Researcher: The target is a bacterial 4-vinyl reductase 4VR domain-containing protein.

Target sequence: MEIKGLIFHSRKEFVVENFGEEGWNNVVASLSREDQALLDEIILTAKWYPFEVGERLDKAIVDILGGGDGRIFKKIGVQSAQRSLTKVHKTFLTPGDPQAFMKKSSIMYKFYYDTGYREYQETGPNSGVITTYEAETFSHPDCLTVIGWYEEALRMCGARRVKGVEEECRAKGGDVCRYRFGWEI

Starting minibinder: HKTMAQLRPIVNRLIARVDELQLELDAAGGDDDRERELIQQIEEVELQAIAVDEQMIAAQARERAEAARNQ

Predicted structure:
Amino acid sequence: MEIKGLIFHSRKEFVVENFGEEGWNNVVASLSREDQALLDEIILTAKWYPFEVGERLDKAIVDILGGGDGRIFKKIGVQSAQRSLTKVHKTFLTPGDPQAFMKKSSIMYKFYYDTGYREYQETGPNSGVITTYEAETFSHPDCLTVIGWYEEALRMCGARRVKGVEEECRAKGGDVCRYRFGWEI
Amino acid sequence: HKTMAQLRPIVNRLIARVDELQLELDAAGGDDDRERELIQQIEEVELQAIAVDEQMIAAQARERAEAARNQ
């Protein structure tokens, strides 16, 4: 089970920017020597890396910087959307049309995860549901980044009063990861 | 109309091409003109991937409907 190097970059960039290099060094120092060695290498954005290292990193971030609370990952998701949708993924943005963004963005799941698939279902003019099926790489921190990422992407397309709700989560014993989004234009 | 079996390899190749371009982008640090060119190429491939994925979603729906009629 693998995850893309971009995921590690998103964590590091956020932690350094909000907690400084010292914050990042404290997180890394809590990990095994093997994990430290991997994270000290040059991590390539599109290369696949062991999911378990990412899972241990995310837990350390929660414990050391998040006060045992995963809400920091929603903020990581927001920053990740800002960075990617203004650069390598800007072609997905649809200013003025948040529904068009949601309909075409599900393919992005395949860029970052090697198991499972994501589908979008429009449920109204300003609402819809994202469901991730058959994922073998899931954690609640990652689910929170998904919520934050999509909320910010919708805002970048012009949506206001954006609300994302986790309806089901595999990390909590659910069969899928399901997220309902609603917004105003 | 193409089938799921015909479209899936096309989508997978386009995803792999985005990955190849992103690796080149990682290696291009400090060369702003090369970075802009690579980002533009990624955008072009992503547009193709979006379009083929839409066809694949439609093909999946047709094949599911056909399977239901044959039960």

Modeller: Every structure and binding outcome here is predicted, and none is measured.

Researcher: Is E43K, in the binder's second helix, harmful or helpful to the complex?

Modeller: Harmful, the prediction says. Binder E43 forms a salt bridge with target K90, whereas the lysine only grazes target T91. Binder E46 gains a hydrogen bond to target T91, but binder I39 loses target K87. A positive charge probably sits poorly near these lysines, so the starting design remains the current lead.

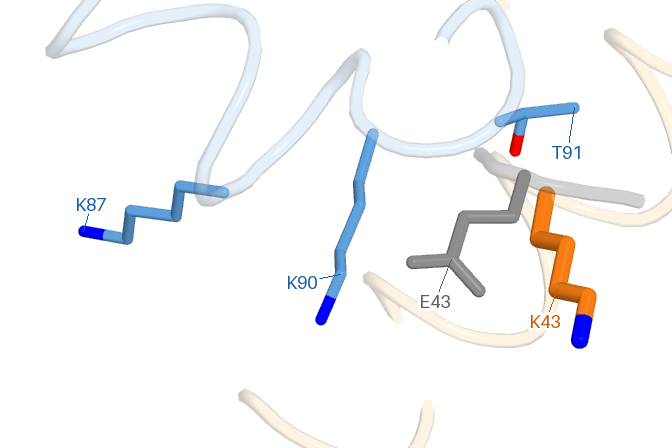
Binder E43K near target K87, K90 and T91, with the old side chain gray, the new one orange and target residues blue. These views use one predicted model apiece and draw its polar contacts as dashes; the text goes by what most predictions agree on, which may be fewer bonds.

Researcher: Does L23F, in the first helix, improve binding over the current lead?

Modeller: Yes, predicted binding improves. The leucine rests against L44 and A46 in a target loop. Phenylalanine keeps both and reaches target K47, while binder Q22 settles against target T45 and A46. The broad ring plausibly covers more of this loop. This mutant becomes the current lead.

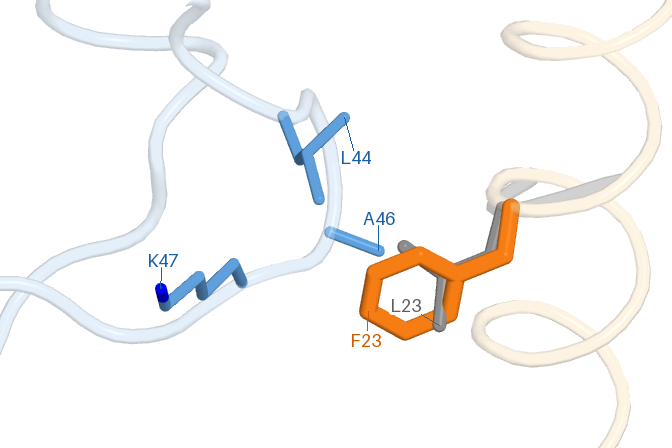
Binder L23F with target L44, A46 and K47.

Researcher: Would R8Q, Q22W and G29A together tighten or loosen the grip?

Modeller: Loosen it greatly, in the model. Binder positions 8 and 29 make no lasting contact before or after. W22 keeps target A46 and trades T45 for F111 and Y112, while binder D19 loses target A46. These contacts don't explain so large a drop, and none of the mutations is kept.

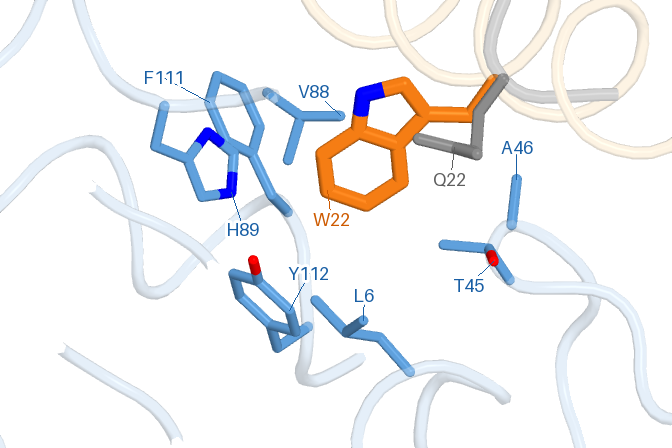
Binder Q22W among target T45, A46, F111 and Y112.

Researcher: Do D26E, I39Y and E46G help or harm the complex?

Modeller: They are predicted to harm it. Binder E26 preserves the hydrogen bonds to target T45 and adds contact with L44, and binder Y39 still meets target K87. But binder G46 gives up the hydrogen bond to target H89 and the packing against H89 and F92, and binder Q22 loses its contacts. Removing the side chain at 46 is a plausible cause, though it isn't isolated. The current lead stands.

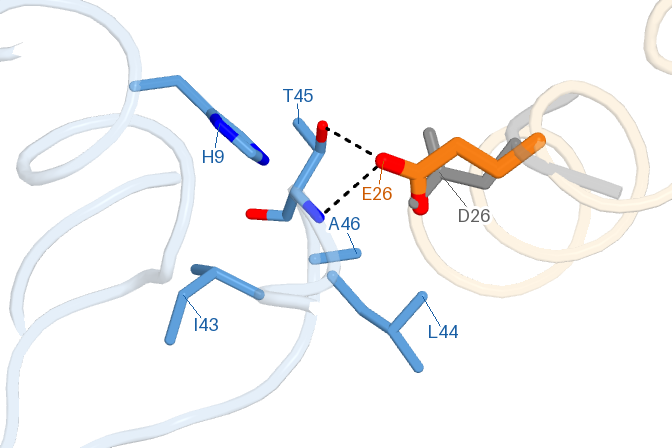
Binder D26E beside target L44, T45 and A46.

Researcher: Does the mutant with L38I, E43Q and E46Y bind better than the current lead?

Modeller: Yes, it is expected to. Binder Y46 retains the glutamate's contacts with target H89 and F92, extends to V88, T91 and F111, and hydrogen bonds to both H89 and Y112. Tyrosine seems suited to this partly aromatic patch, offering a ring and a polar tip. Binder Q43 exchanges the salt bridge with target K90 for backbone-mediated hydrogen bonds with K87 and T91. Position 38 stays off the interface. Credit can't be divided from this mutant alone, and all three mutations enter the current lead.

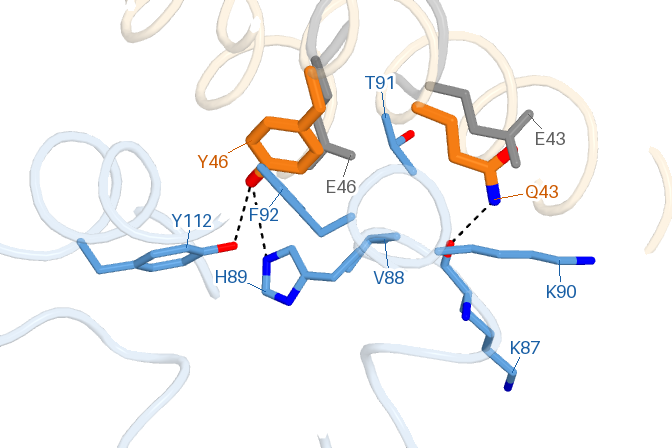
Binder E46Y and E43Q with target K87, H89, K90, T91, F92 and Y112.

Researcher: Would D53I, farther along the second helix, tighten or loosen the grip?

Modeller: Loosen it, by the prediction. Both side chains touch target I107, so the more hydrophobic one finds no new partner. Meanwhile binder Y46 loses its hydrogen bond to target H89 and its contact with T91, and binder Q43 merely rests against target T91 instead of bonding to it. The cost may lie in those indirect changes. D53 stays.

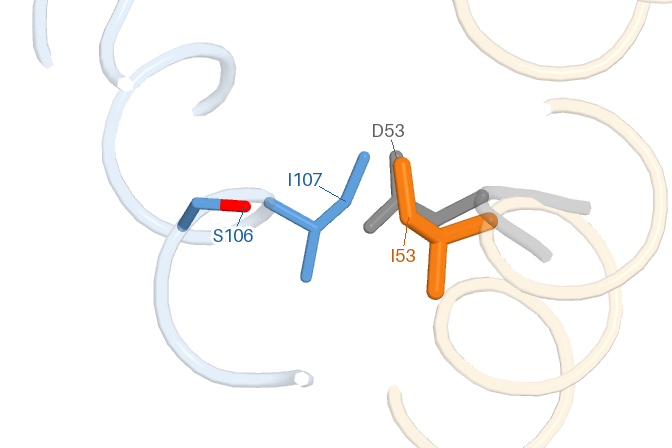
Binder D53I beside target S106 and I107.

Researcher: Are Q22M, Q43E and A49S harmful or helpful?

Modeller: Very harmful in the model, and the binder docks differently. Its residue 22 moves from target A46 to K110 and F111, while residue 49 leaves target F111 and only brushes A46. Binder E43 bonds with target K90 and T91 in place of K87 and T91. These contacts belong to another arrangement and single out no culprit. The current lead is unchanged.

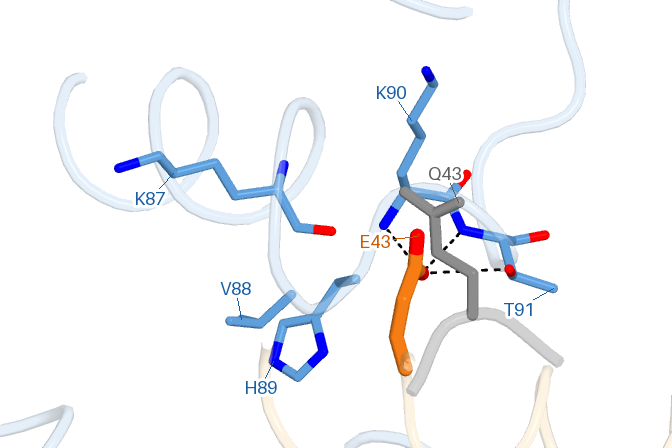
Binder Q43E with target K87, V88, K90 and T91.

Researcher: Do R8Q, Q22W and G29A improve binding now that the current lead carries Q43 and Y46?

Modeller: No, predicted binding is on a par, so they aren't adopted. Positions 8 and 29 again make no lasting contact. Binder W22 keeps target A46, adds T45 and V88, and hydrogen bonds to Y112, while binder L14 reaches target F111. The same mutations were very costly earlier, so their effect seems to depend on the surrounding interface.

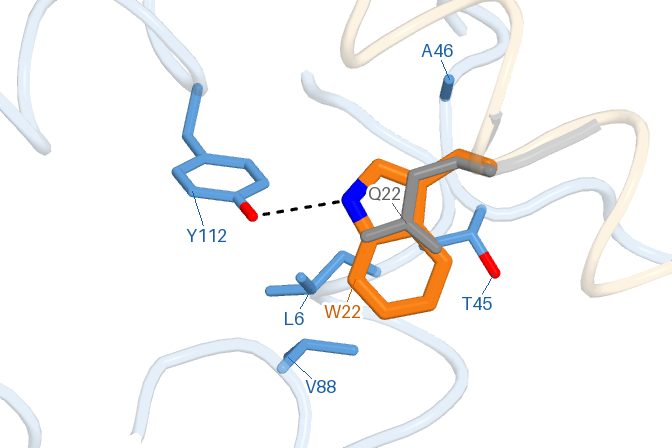
Binder Q22W among target T45, A46, V88 and Y112.

Researcher: Would V18L, D26S and D53L tighten or loosen the hold?

Modeller: The modelled hold is far looser. The binder shifts, and the mutated positions all let go: 18 of target F111, 26 of L44 and T45, and 53 of I107. The salt bridge from binder D19 to target K4 goes too. Serine may be too short to replace aspartate's hydrogen bonds, but either leucine could also contribute. None is kept.

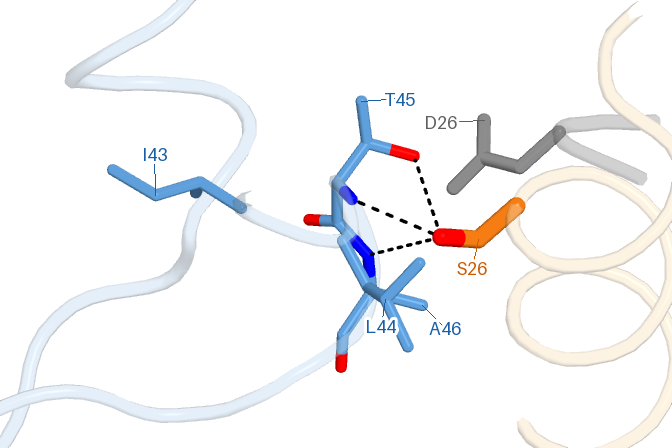
Binder D26S near target L44, T45 and A46.

Researcher: Do V18L, Q43W and L47N harm or help?

Modeller: They are predicted to do great harm, and no reliable placement of the binder emerges. In the current lead, V18 touches target F111, Q43 bonds with target K87 and T91, and L47 touches target T91. Tryptophan might crowd that loop, but without trustworthy new contacts this is a guess. The mutant is dropped.

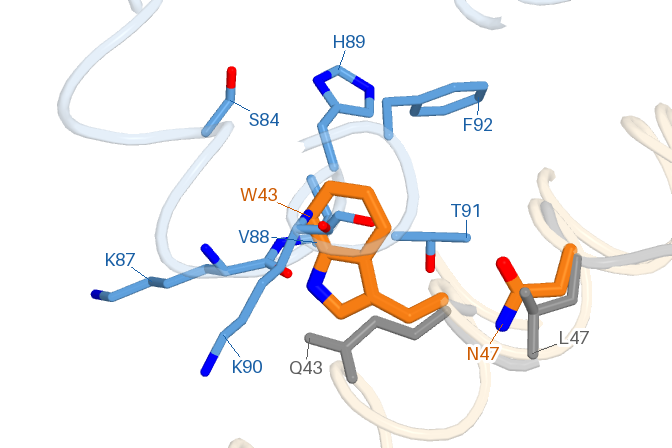
Binder Q43W and L47N, laid onto the earlier design's pose, near target K87, K90 and T91.

Researcher: Is binding improved by I15V, Q22E and D26P, all in the first helix?

Modeller: No, predicted binding declines sharply, and the binder sits differently. Its residue 15 loses target K110 and F111, residue 22 leaves target A46 to bond with H89, and residue 26 abandons target L44 and T45, just skimming K104. Proline lacks aspartate's hydrogen-bonding side chain and can distort a helix, which may contribute. The current lead stays.

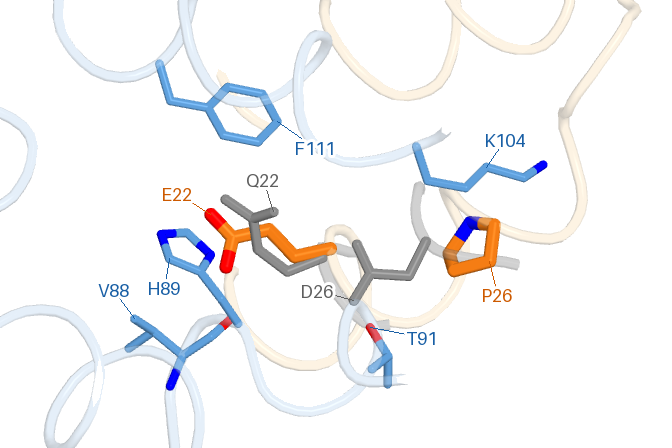
Binder Q22E and D26P near target H89 and K104, with the old binder laid onto the new pose.

Researcher: Would Y46Q alone tighten or loosen the grip?

Modeller: Loosen it, as modelled. Glutamine still bonds to target H89, touches F92 and F111, and finds the backbone of V88. However, it loses T91 and the hydrogen bond to Y112, and binder A49 comes away from target F111. This suggests that the tyrosine's ring and reach matter beyond simply bonding to H89. Y46 is retained.

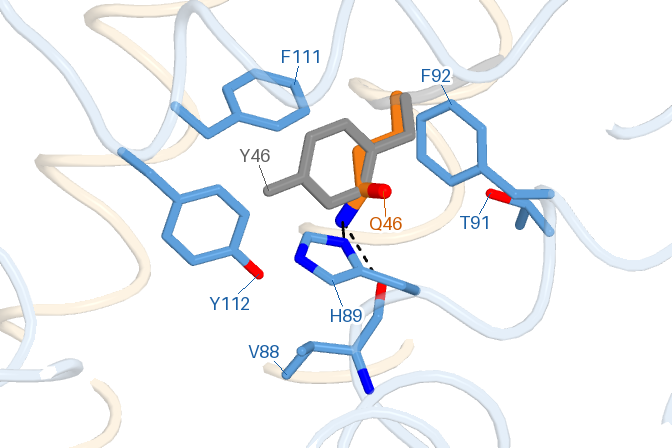
Binder Y46Q among target V88, H89, F92, F111 and Y112.

Researcher: Is Q43E by itself harmful or helpful?

Modeller: Very harmful, according to the prediction. The binder adopts another orientation, and residue 43 loses its hydrogen bonds with target K87 and T91 without gaining a stable partner. Glutamine's amide can donate a hydrogen bond to a backbone carbonyl, which a carboxylate cannot. Since E43 made a salt bridge in the starting design, the preference may depend on neighbours such as binder Y46. Q43 stays.

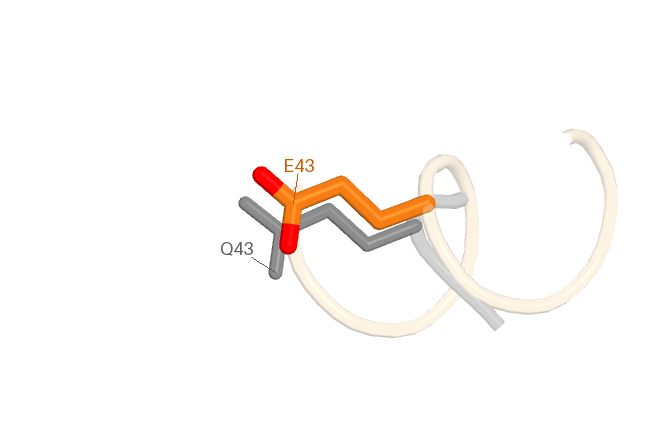
Binder Q43E, with the old binder laid onto the new pose and no target residue close enough to draw.

Researcher: Does L25F, in the first helix, bind better than the current lead?

Modeller: No, computed binding is much weaker. The leucine only skims target V88, whereas phenylalanine meets target I107 in a displaced complex. Binder F23 loses target L44 and K47, and binder D19 loses target A46. The new contact apparently comes at the expense of established ones, so L25 remains.

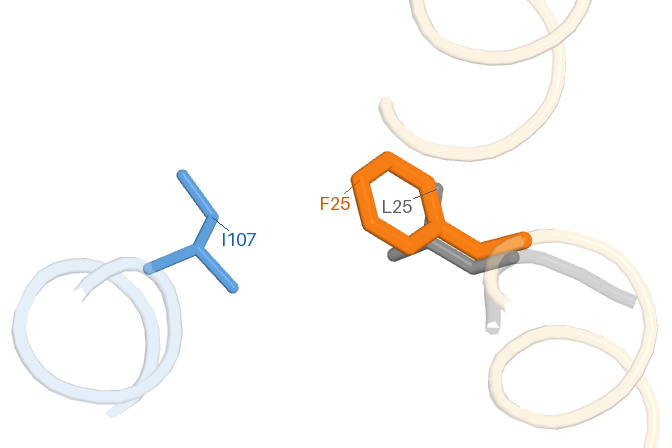
Binder L25F near target I107, with the old binder laid onto the new pose.

Researcher: Would reverting with F23L tighten or loosen the grip?

Modeller: It is expected to loosen it. Binder F23 lies against target L44, A46 and K47, while the leucine has no persistent contact and the binder docks another way. Leucine did reach this loop in the starting design, but both comparisons favor the ring, probably for its broader surface. F23 is kept.

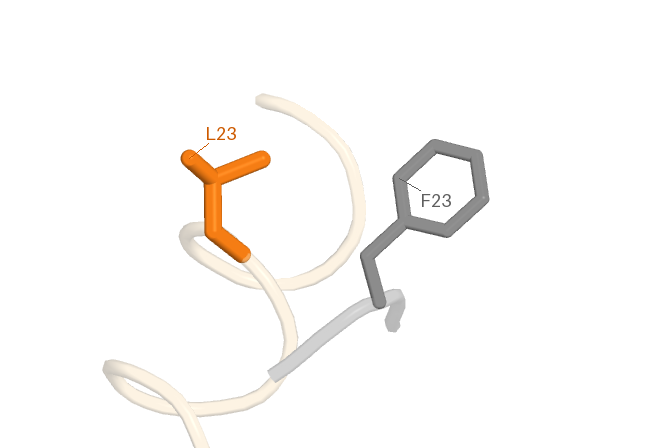
Binder F23L, with the old binder laid onto the new pose and no target residue near enough to show.

Researcher: Does L47S, in the second helix, help or harm the complex?

Modeller: Neither; the prediction is roughly neutral. Binder L47 rests against target T91, and serine hardly reaches it, suggesting that this contact contributes little. The current lead keeps its leucine.

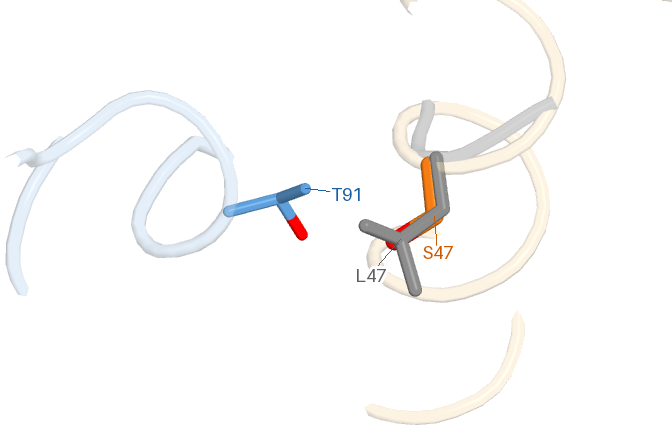
Binder L47S beside target T91.

Researcher: Which design comes out best overall?

Modeller: The one carrying L23F, L38I, E43Q and E46Y. It is predicted to bind far better than the start, with a confidently modelled interface.

Final sequence: HKTMAQLRPIVNRLIARVDELQFELDAAGGDDDREREIIQQIQEVYLQAIAVDEQMIAAQARERAEAARNQ

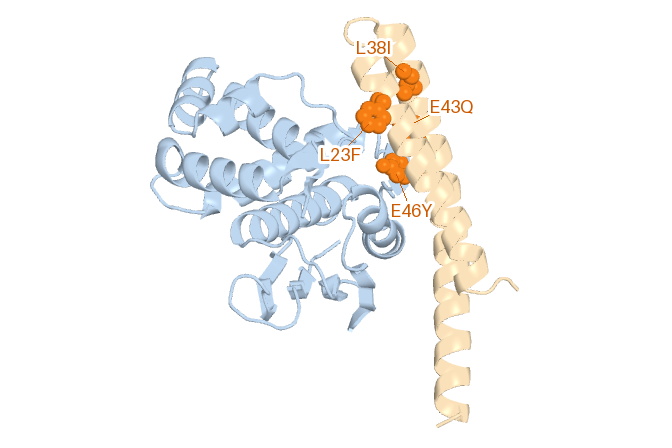
The final complex, with the target pale blue, the binder pale orange and side chains that differ from the start as orange spheres.

Researcher: What does this target want from a binder?

Modeller: On the first helix, the predictions favor an aromatic ring at 23, lying against target L44, A46 and K47. Nearby, binder D26 hydrogen bonds to target T45, D19 pairs with target K4, and the hydrophobic I15 and V18 cover target F111, though none of these is tested alone.

On the second helix, they favor tyrosine at 46, which reaches target F92 and F111 while bonding to H89 and Y112. Alongside it they favor a neutral amide at 43, bonding with the target loop at K87 and T91. Binder I39, I42 and I50 supply hydrophobic packing, while position 47 tolerates a small polar side chain.

The predictions argue against lysine at 43, glutamate there once Y46 is present, smaller side chains at 23 or 46, phenylalanine at 25 and isoleucine at 53. Serine and proline at 26 are also suspect, although they appear only in combined mutants.